Biochemist: A tryptophan stands out in this site on NarJ, the probable nitrate reductase molybdenum cofactor assembly chaperone of Bacillus subtilis.

The target is: MNTTDRQITFSALSCLLSYPDEEWRAELPDWKALIQEIGNRQIREKLLHFFETSASYSPEALIEHYVYTFDFGKKTNMYVTYFNSGEQRERGIELLHLKNTYEQSGFLPTEKELPDYLPLMLEFAAAAEIEAARSVFEKYLSNVRELASRLEKNDSIYAELLHVLLAALENIGVRESVEGAVQA

The starting 70-residue minibinder is: MEVVEHLDFKLGLPFLGVRFTPLDDGRVRVEPAESFFEPPYPDLEDRIMPREEAERIVEEALRRAEERDR

Backbone model:
């Protein structure tokens, strides 16, 4: 996956996974045009298919689907570290690690969202150098897979976007670490 | 020239709090955009500028962002 494909794919995912308000809908034609420039056929076609699927919903029905999925879904939310053991202390460490990763690349997160908010991580991955983009997702690849699986089980249209994300991560070389080795 | 090709796709994308939109006459419109990160650009207002100026602003902002890590 070349740099251009990565930037369009991750930027589109960041925006498409956001709350589907009027501004979101107004931007869809621009995103659809940019997505046509993606060279990777599988990713381009899956992203374009999301536009067809989302268009089958009324604006109100799409908002309801989003809210039920990500605000009320107990195991389908946008904060990647939220379901890690449930330990607040461990999550705080992971959030600090993510924030440090962004800052080491020269990207200063605002206070709009926590550092593990998926659209925020995607904006970073679109803009940063490829090594930094890999490092953000390497630790959380299993979390992304689980979110995709849960979205599929719920028949959510957002499952397709998570499958695009997983394909994009694989294409840039993100691999889940097999470092379950004993440290004690 | 890979830098120039790379910037062509950033023109038209929201990028770190600003969107640079190419116009038919070769100029670029600059406007604020939503971002989760502090923009590395100077205080850009909604305006239109030559394409070369927009490209220079993006390149300079990326240089400044990298220098802040030192």
């Amino acid at each position: 996956m070349n740099t251009t494909d990565r930037q369009i794919t991750f930027s589109a995912l960041s925006c498409l996974l956001s709350y589907p308000d009027e501004e979101w809908r107004a931007e869809l034609p621009d995103w659809k045009a940019l997505i046509q420039e993606i060279g990777n056929r599988q990713i381009r076609e899956k992203l374009l298919h999301f536009f067809e699927t989302s268009a089958s919903y009324s604006p109100e029905a799409l908002i309801e689907h989003y809210v039920y999925t990500f605000d009320f879904g107990k195991k389908t939310n946008m904060y990647v570290t939220y379901f890690n053991s449930g330990e607040q202390r461990e999550r705080g460490i992971e959030l600090l690690h993510l924030k440090n990763t962004y800052e080491q690349s020269g990207f200063l997160p605002t206070e709009k969202e926590l550092p593990d908010y998926l659209p925020l991580m995607l904006e970073f991955a679109a803009a940063a150098e490829i090594e930094a983009a890999r490092s953000v997702f390497e630790k959380y690849l299993s979390n992304v897979r689980e979110l995709a699986s849960r979205l599929e089980k719920n028949d959510s249209i957002y499952a397709e976007l998570l499958h695009v994300l997983l394909a994009a991560l694989e294409n840039i070389g993100v691999r889940e670490s097999v470092e379950g080795a004993v440290q004690a | 020239m890979e830098v120039v090709e790379h910037l062509d796709f950033k023109l038209g994308l929201p990028f770190l709090g600003v969107r640079f939109t190419p116009l038919d006459d070769g100029r670029v419109r600059v406007e604020p955009a939503e971002s989760f990160f502090e923009p590395p650009y100077p205080d850009l207002e909604d305006r239109i500028m030559p394409r070369e100026e927009a490209e220079r602003i993006v390149e300079e902002a990326l240089r400044r962002a990298e220098e802040r890590d030192r």

How do they meet?

Structural biologist: Every statement about binding comes from a calculation on a predicted structure, and neither is measured. That tryptophan, target W31, lies against L13 and P14 of the binder's first helix. A binder loop sets F36 and F37 against a largely hydrophobic patch around target L120.

Biochemist: What does the mutant K10R/E34H do?

Structural biologist: The predicted effect is positive, and it becomes the incumbent. Binder position 10, in the first helix, has no stable contact either way. Loop residue 34 gives up a salt bridge to target K112 and only grazes target E123. These contacts don't explain the gain, and neither substitution can be credited alone.

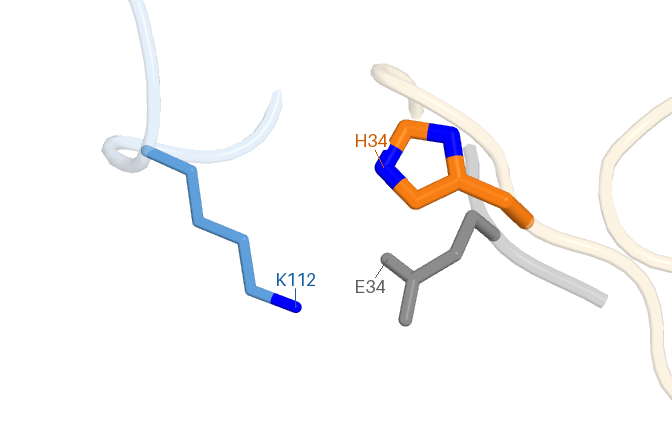
E34H beside target K112, with the old side chain gray, the new one orange and target residues blue. Throughout, dashed lines are the polar contacts of just the one model drawn; the text counts only contacts that most of the models share.

Biochemist: And H6D, in the binder's N-terminal loop?

Structural biologist: Predicted binding is about the same, so the incumbent stays. Aspartate loses histidine's packing against target T3 and Q7. The pose shifts, bringing binder L7 onto target A33 and E37, which may compensate.

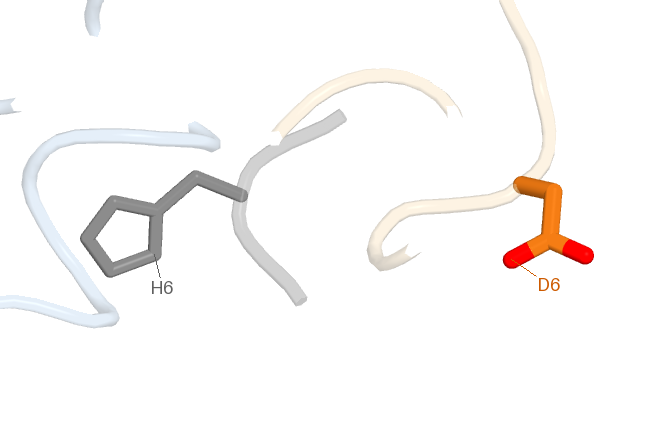
H6D, with the old binder overlaid on the new pose and no target residue near enough to draw.

Biochemist: What about R68E, in the second helix?

Structural biologist: It is probably a poorer predicted binder. Arginine rests against target L108, while glutamate finds no lasting partner, perhaps because it is shorter and brings a negative charge to an acidic target.

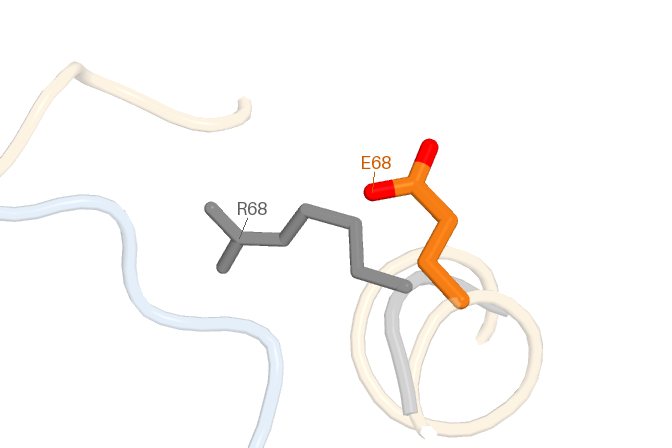
R68E, with the old binder overlaid on the new pose and no target residue in drawing range.

Biochemist: How does H6R/L7P fare?

Structural biologist: The calculation probably disfavors it. Binder position 6 lets go of target T3 and Q7, while proline meets target D30 and L34 in a shifted pose. Binder P14 and F15 lose target W31 and A127, respectively. That may be the cost, though the substitutions aren't separated here.

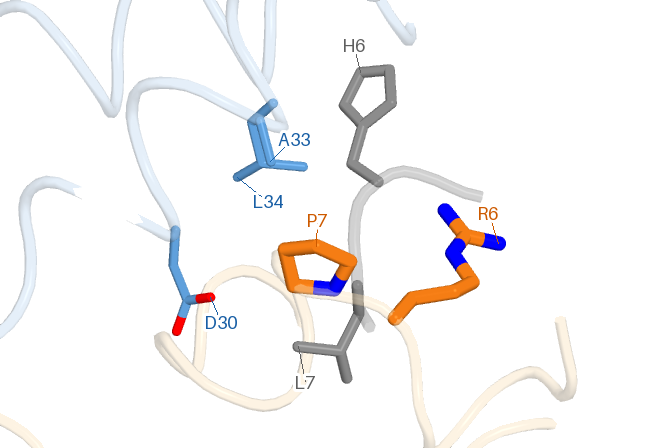
H6R/L7P near target D30, A33 and L34, with the old binder overlaid on the new pose.

Biochemist: What happens with P14V, in the first helix?

Structural biologist: The modelled interaction gets weaker. Proline sits against target W31, whereas valine only brushes target S11. The proline ring plausibly fits the broad indole better than a branched side chain does.

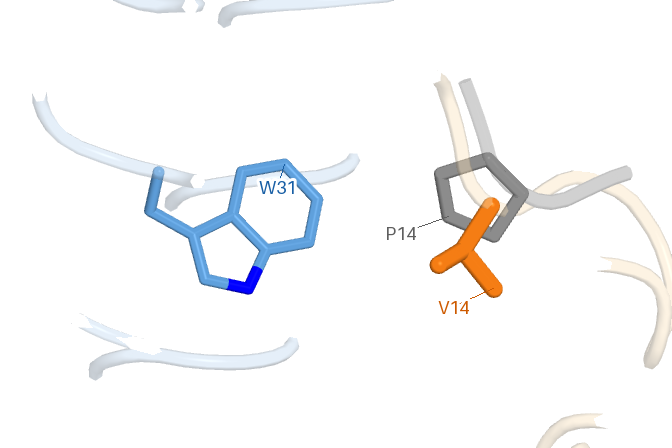
P14V beside target W31.

Biochemist: And the loop substitution F37Y?

Structural biologist: The predicted effect is neutral. Tyrosine keeps the same target neighbors, including Y102, F107, L120 and F124, and adds a hydrogen bond to the L120 backbone. That bond may merely repay the cost of taking a hydroxyl out of water.

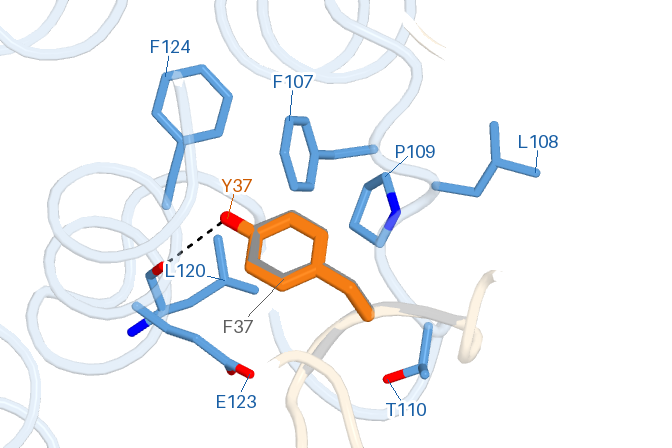
F37Y among target F107, L108, P109, T110, L120, E123 and F124.

Biochemist: What does H6R do alone?

Structural biologist: It comes out level in the calculation. Arginine leaves target T3 and Q7 for target E37 as the pose shifts. Binder P14 loses target W31 here too, so that loss isn't always costly; new packing of binder L7 against target I8 and L34 may offset it.

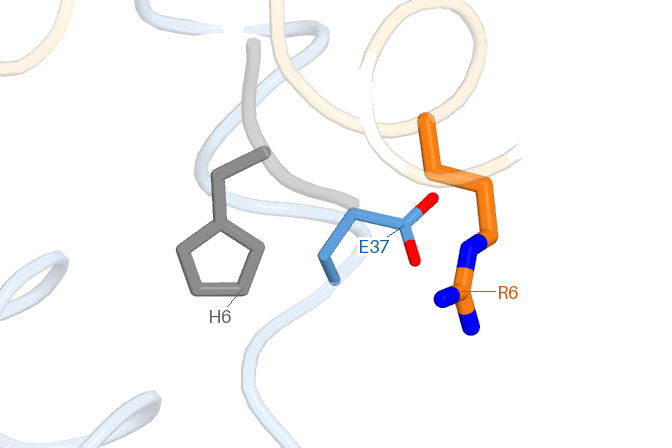
H6R beside target E37, with the old binder overlaid on the new pose.

Biochemist: How about L13A/F36Y?

Structural biologist: The modelled interaction hardly changes. In the first helix, alanine keeps target L34 but loses leucine's reach to Q7, I8 and W31. The loop tyrosine retains most of phenylalanine's contacts and hydrogen-bonds to target S18. A loss and a gain could be cancelling.

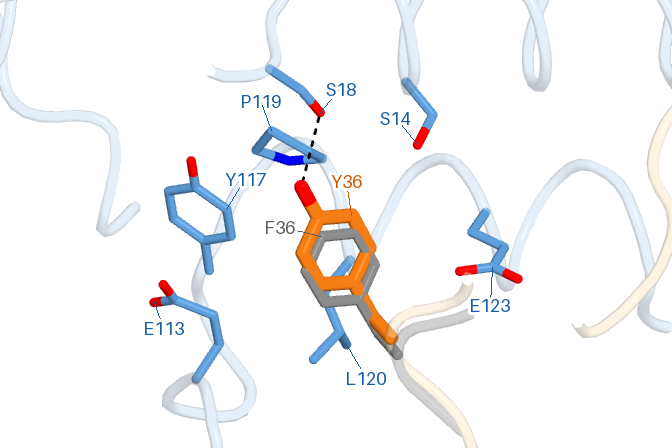
F36Y among target S14, S18, E113, Y117, P119, L120 and E123.

Biochemist: And L7V, in the N-terminal loop?

Structural biologist: The calculation has no preference. Both side chains only skim target Q7, so there seems little packing to lose.

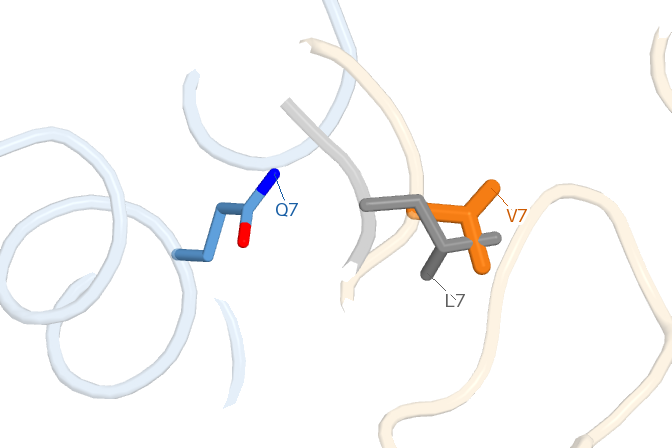
L7V beside target Q7.

Biochemist: What about its neighbor, with H6S?

Structural biologist: The predicted effect is probably negative. Histidine's packing on target T3 and Q7 gives way to a backbone hydrogen bond with Q7. Lost packing can't be the whole explanation, since aspartate and arginine lose it without penalty, albeit in shifted poses.

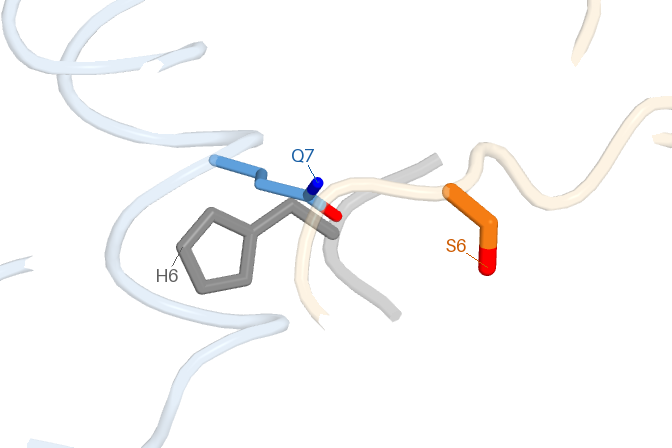
H6S beside target Q7, with the old binder overlaid on the new pose.

Biochemist: How does L16I compare, in the first helix?

Structural biologist: It is a comparable predicted binder. Either isomer offers a hydrophobic surface to target F107, and contacts elsewhere rearrange without evident net benefit.

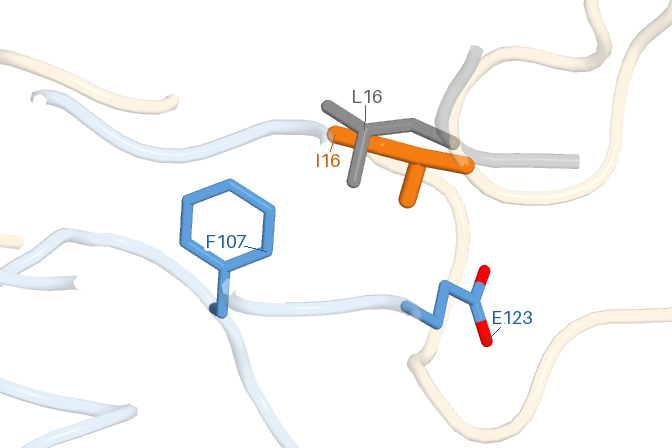
L16I near target F107 and E123.

Biochemist: And E38M, in the loop?

Structural biologist: Modelled binding holds steady. Methionine lies against target L108 and T110 just as glutamate does, and keeps the main-chain hydrogen bond with L108. The charge appears dispensable.

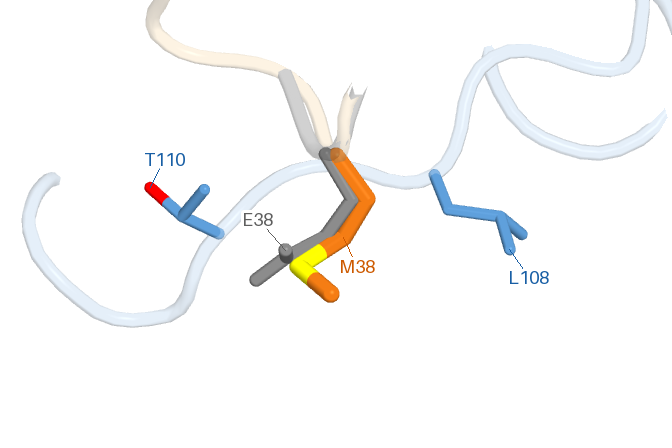
E38M beside target L108 and T110.

Biochemist: What does the charge reversal E67R do?

Structural biologist: It makes no appreciable predicted difference, so K10R/E34H remains the incumbent. Neither side chain engages the target consistently from this second-helix position, which may explain the tolerance.

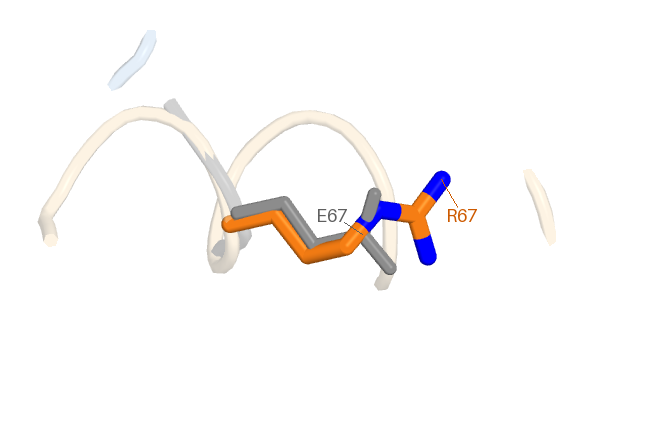
E67R, with the old binder overlaid on the new pose and no target residue close enough to show.

Biochemist: What about G12A, in the first helix?

Structural biologist: The modelled interaction gets stronger, making this mutant the incumbent. Glycine has no regular contact, and alanine only brushes target E27 and W31. But the pose shifts: binder F15 reaches target Q7, binder R19 pairs with target E23, and binder R68 bonds to the backbone of target A127. Alanine may act by steadying the helix or by encouraging that repositioning.

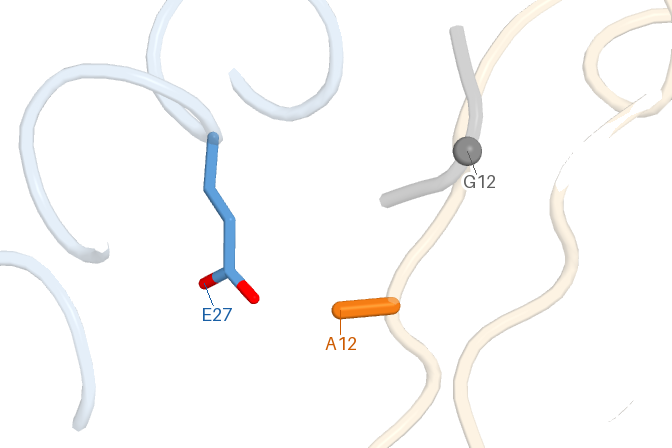
G12A beside target E27, with the old binder overlaid on the new pose.

Biochemist: And F9L, just before that helix?

Structural biologist: It is favored by the calculation and is carried forward in the incumbent. Phenylalanine grazes target D30, while leucine has no persistent contact. The benefit may be indirect, with a smaller side chain letting the helix settle, since binder L11 gains target L34 and binder L13 gains target W31.

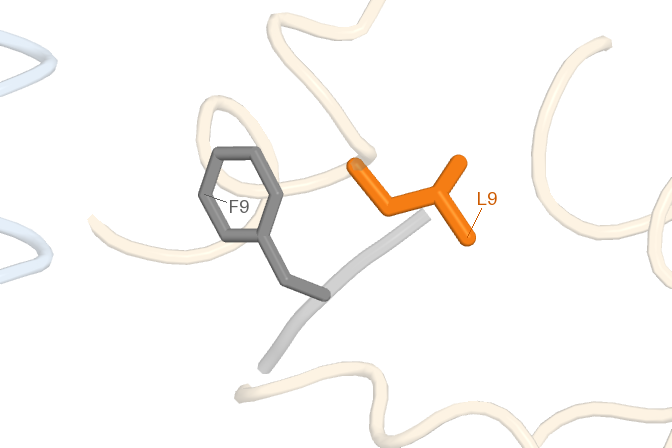
F9L, with the old binder overlaid on the new pose and no target residue near enough to draw.

Biochemist: What comes of S35R, in the loop?

Structural biologist: Predicted binding is essentially unchanged. Serine hydrogen-bonds to target E123; arginine forms a salt bridge there and adds bonds to target S14 and S18. Desolvating and ordering a long charged side chain may consume the gain.

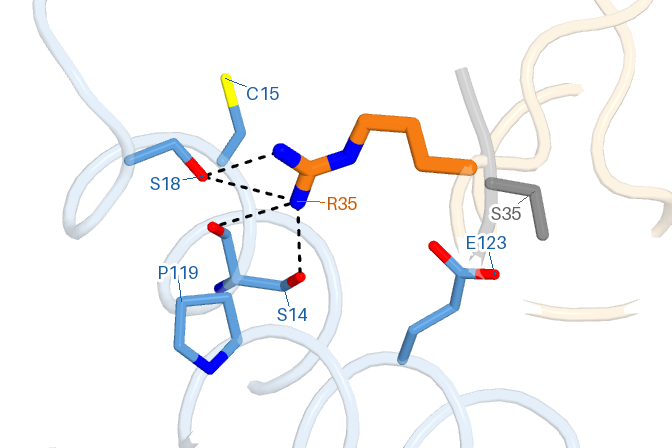
S35R among target S14, C15, S18, P119 and E123.

Biochemist: How does R68K fare?

Structural biologist: It is a far poorer predicted binder. In the incumbent, this arginine hydrogen-bonds to the backbone of target A127 and A128 and lies against A128 and E129, despite the like charge of target R6 nearby. Lysine scarcely reaches E129, and the pose shifts. The branched guanidinium apparently provides an anchor that charge alone cannot.

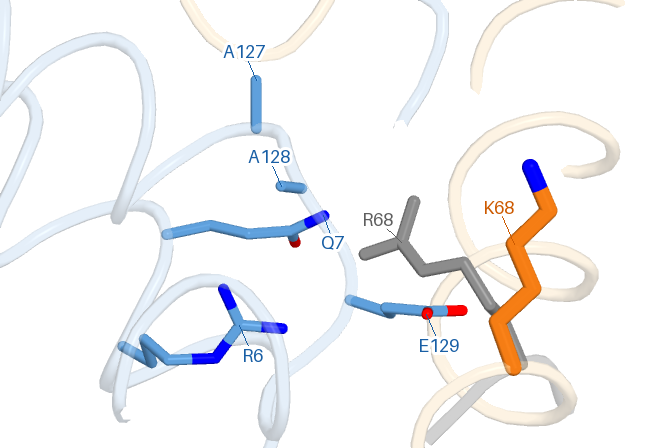
R68K near target R6, Q7, A127, A128 and E129.

Biochemist: And H34Q, back in the loop?

Structural biologist: The predicted effect is negative. Both residues make only glancing contact with target K112, so the local contacts don't explain it. Farther away, binder R10 loses its packing against target D30, A33 and L34, which may contribute.

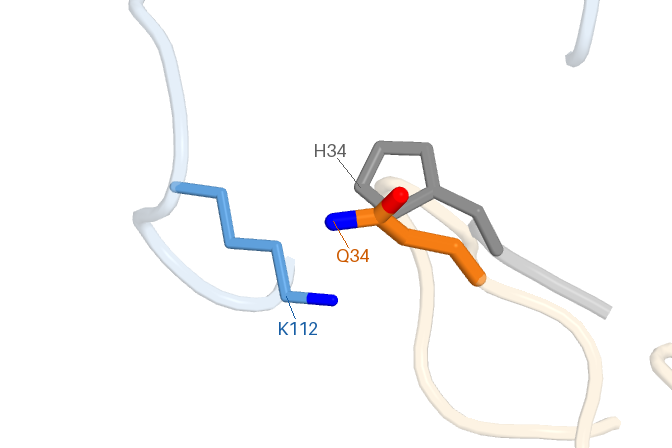
H34Q beside target K112.

Biochemist: Which design is best overall?

Structural biologist: The one carrying F9L/K10R/G12A/E34H. It is a far better predicted binder than the start, with moderate confidence in its modelled interface.

Its sequence is: MEVVEHLDLRLALPFLGVRFTPLDDGRVRVEPAHSFFEPPYPDLEDRIMPREEAERIVEEALRRAEERDR

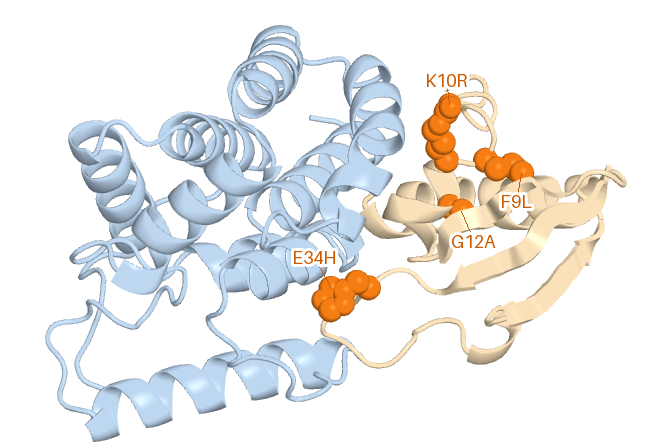
The final complex, with the target pale blue, the binder pale orange and the side chains of F9L/K10R/G12A/E34H as orange spheres.

Biochemist: So what does this target want from a binder?

Structural biologist: The predictions favor an aromatic loop supported by both helices. Binder F37 fits among target Y102, F107, L120 and F124, while binder F36 lies against target Y117 and P119. Tyrosine is tolerated at 37, and at 36 at least alongside L13A. The backbones of binder residues 36 and 38 pair with target T110 and L108.

In the first helix, the calculation favors nonpolar packing from binder L11, L13 and P14 across target I8, W31 and L34, with binder R10 and R19 forming salt bridges to target D30 and E27. It also prefers leucine at binder position 9, alanine at 12 and histidine over glutamine at 34, although these make little direct contact. In the second helix, it favors arginine at 68 against the target backbone at A127 and A128, while binder D69 pairs with target R6.

The predictions argue most strongly against R68K, plainly against P14V and H34Q, and probably against R68E, H6S and H6R/L7P. Extra hydrogen bonds, as in F37Y and S35R, do not by themselves make a better predicted binder.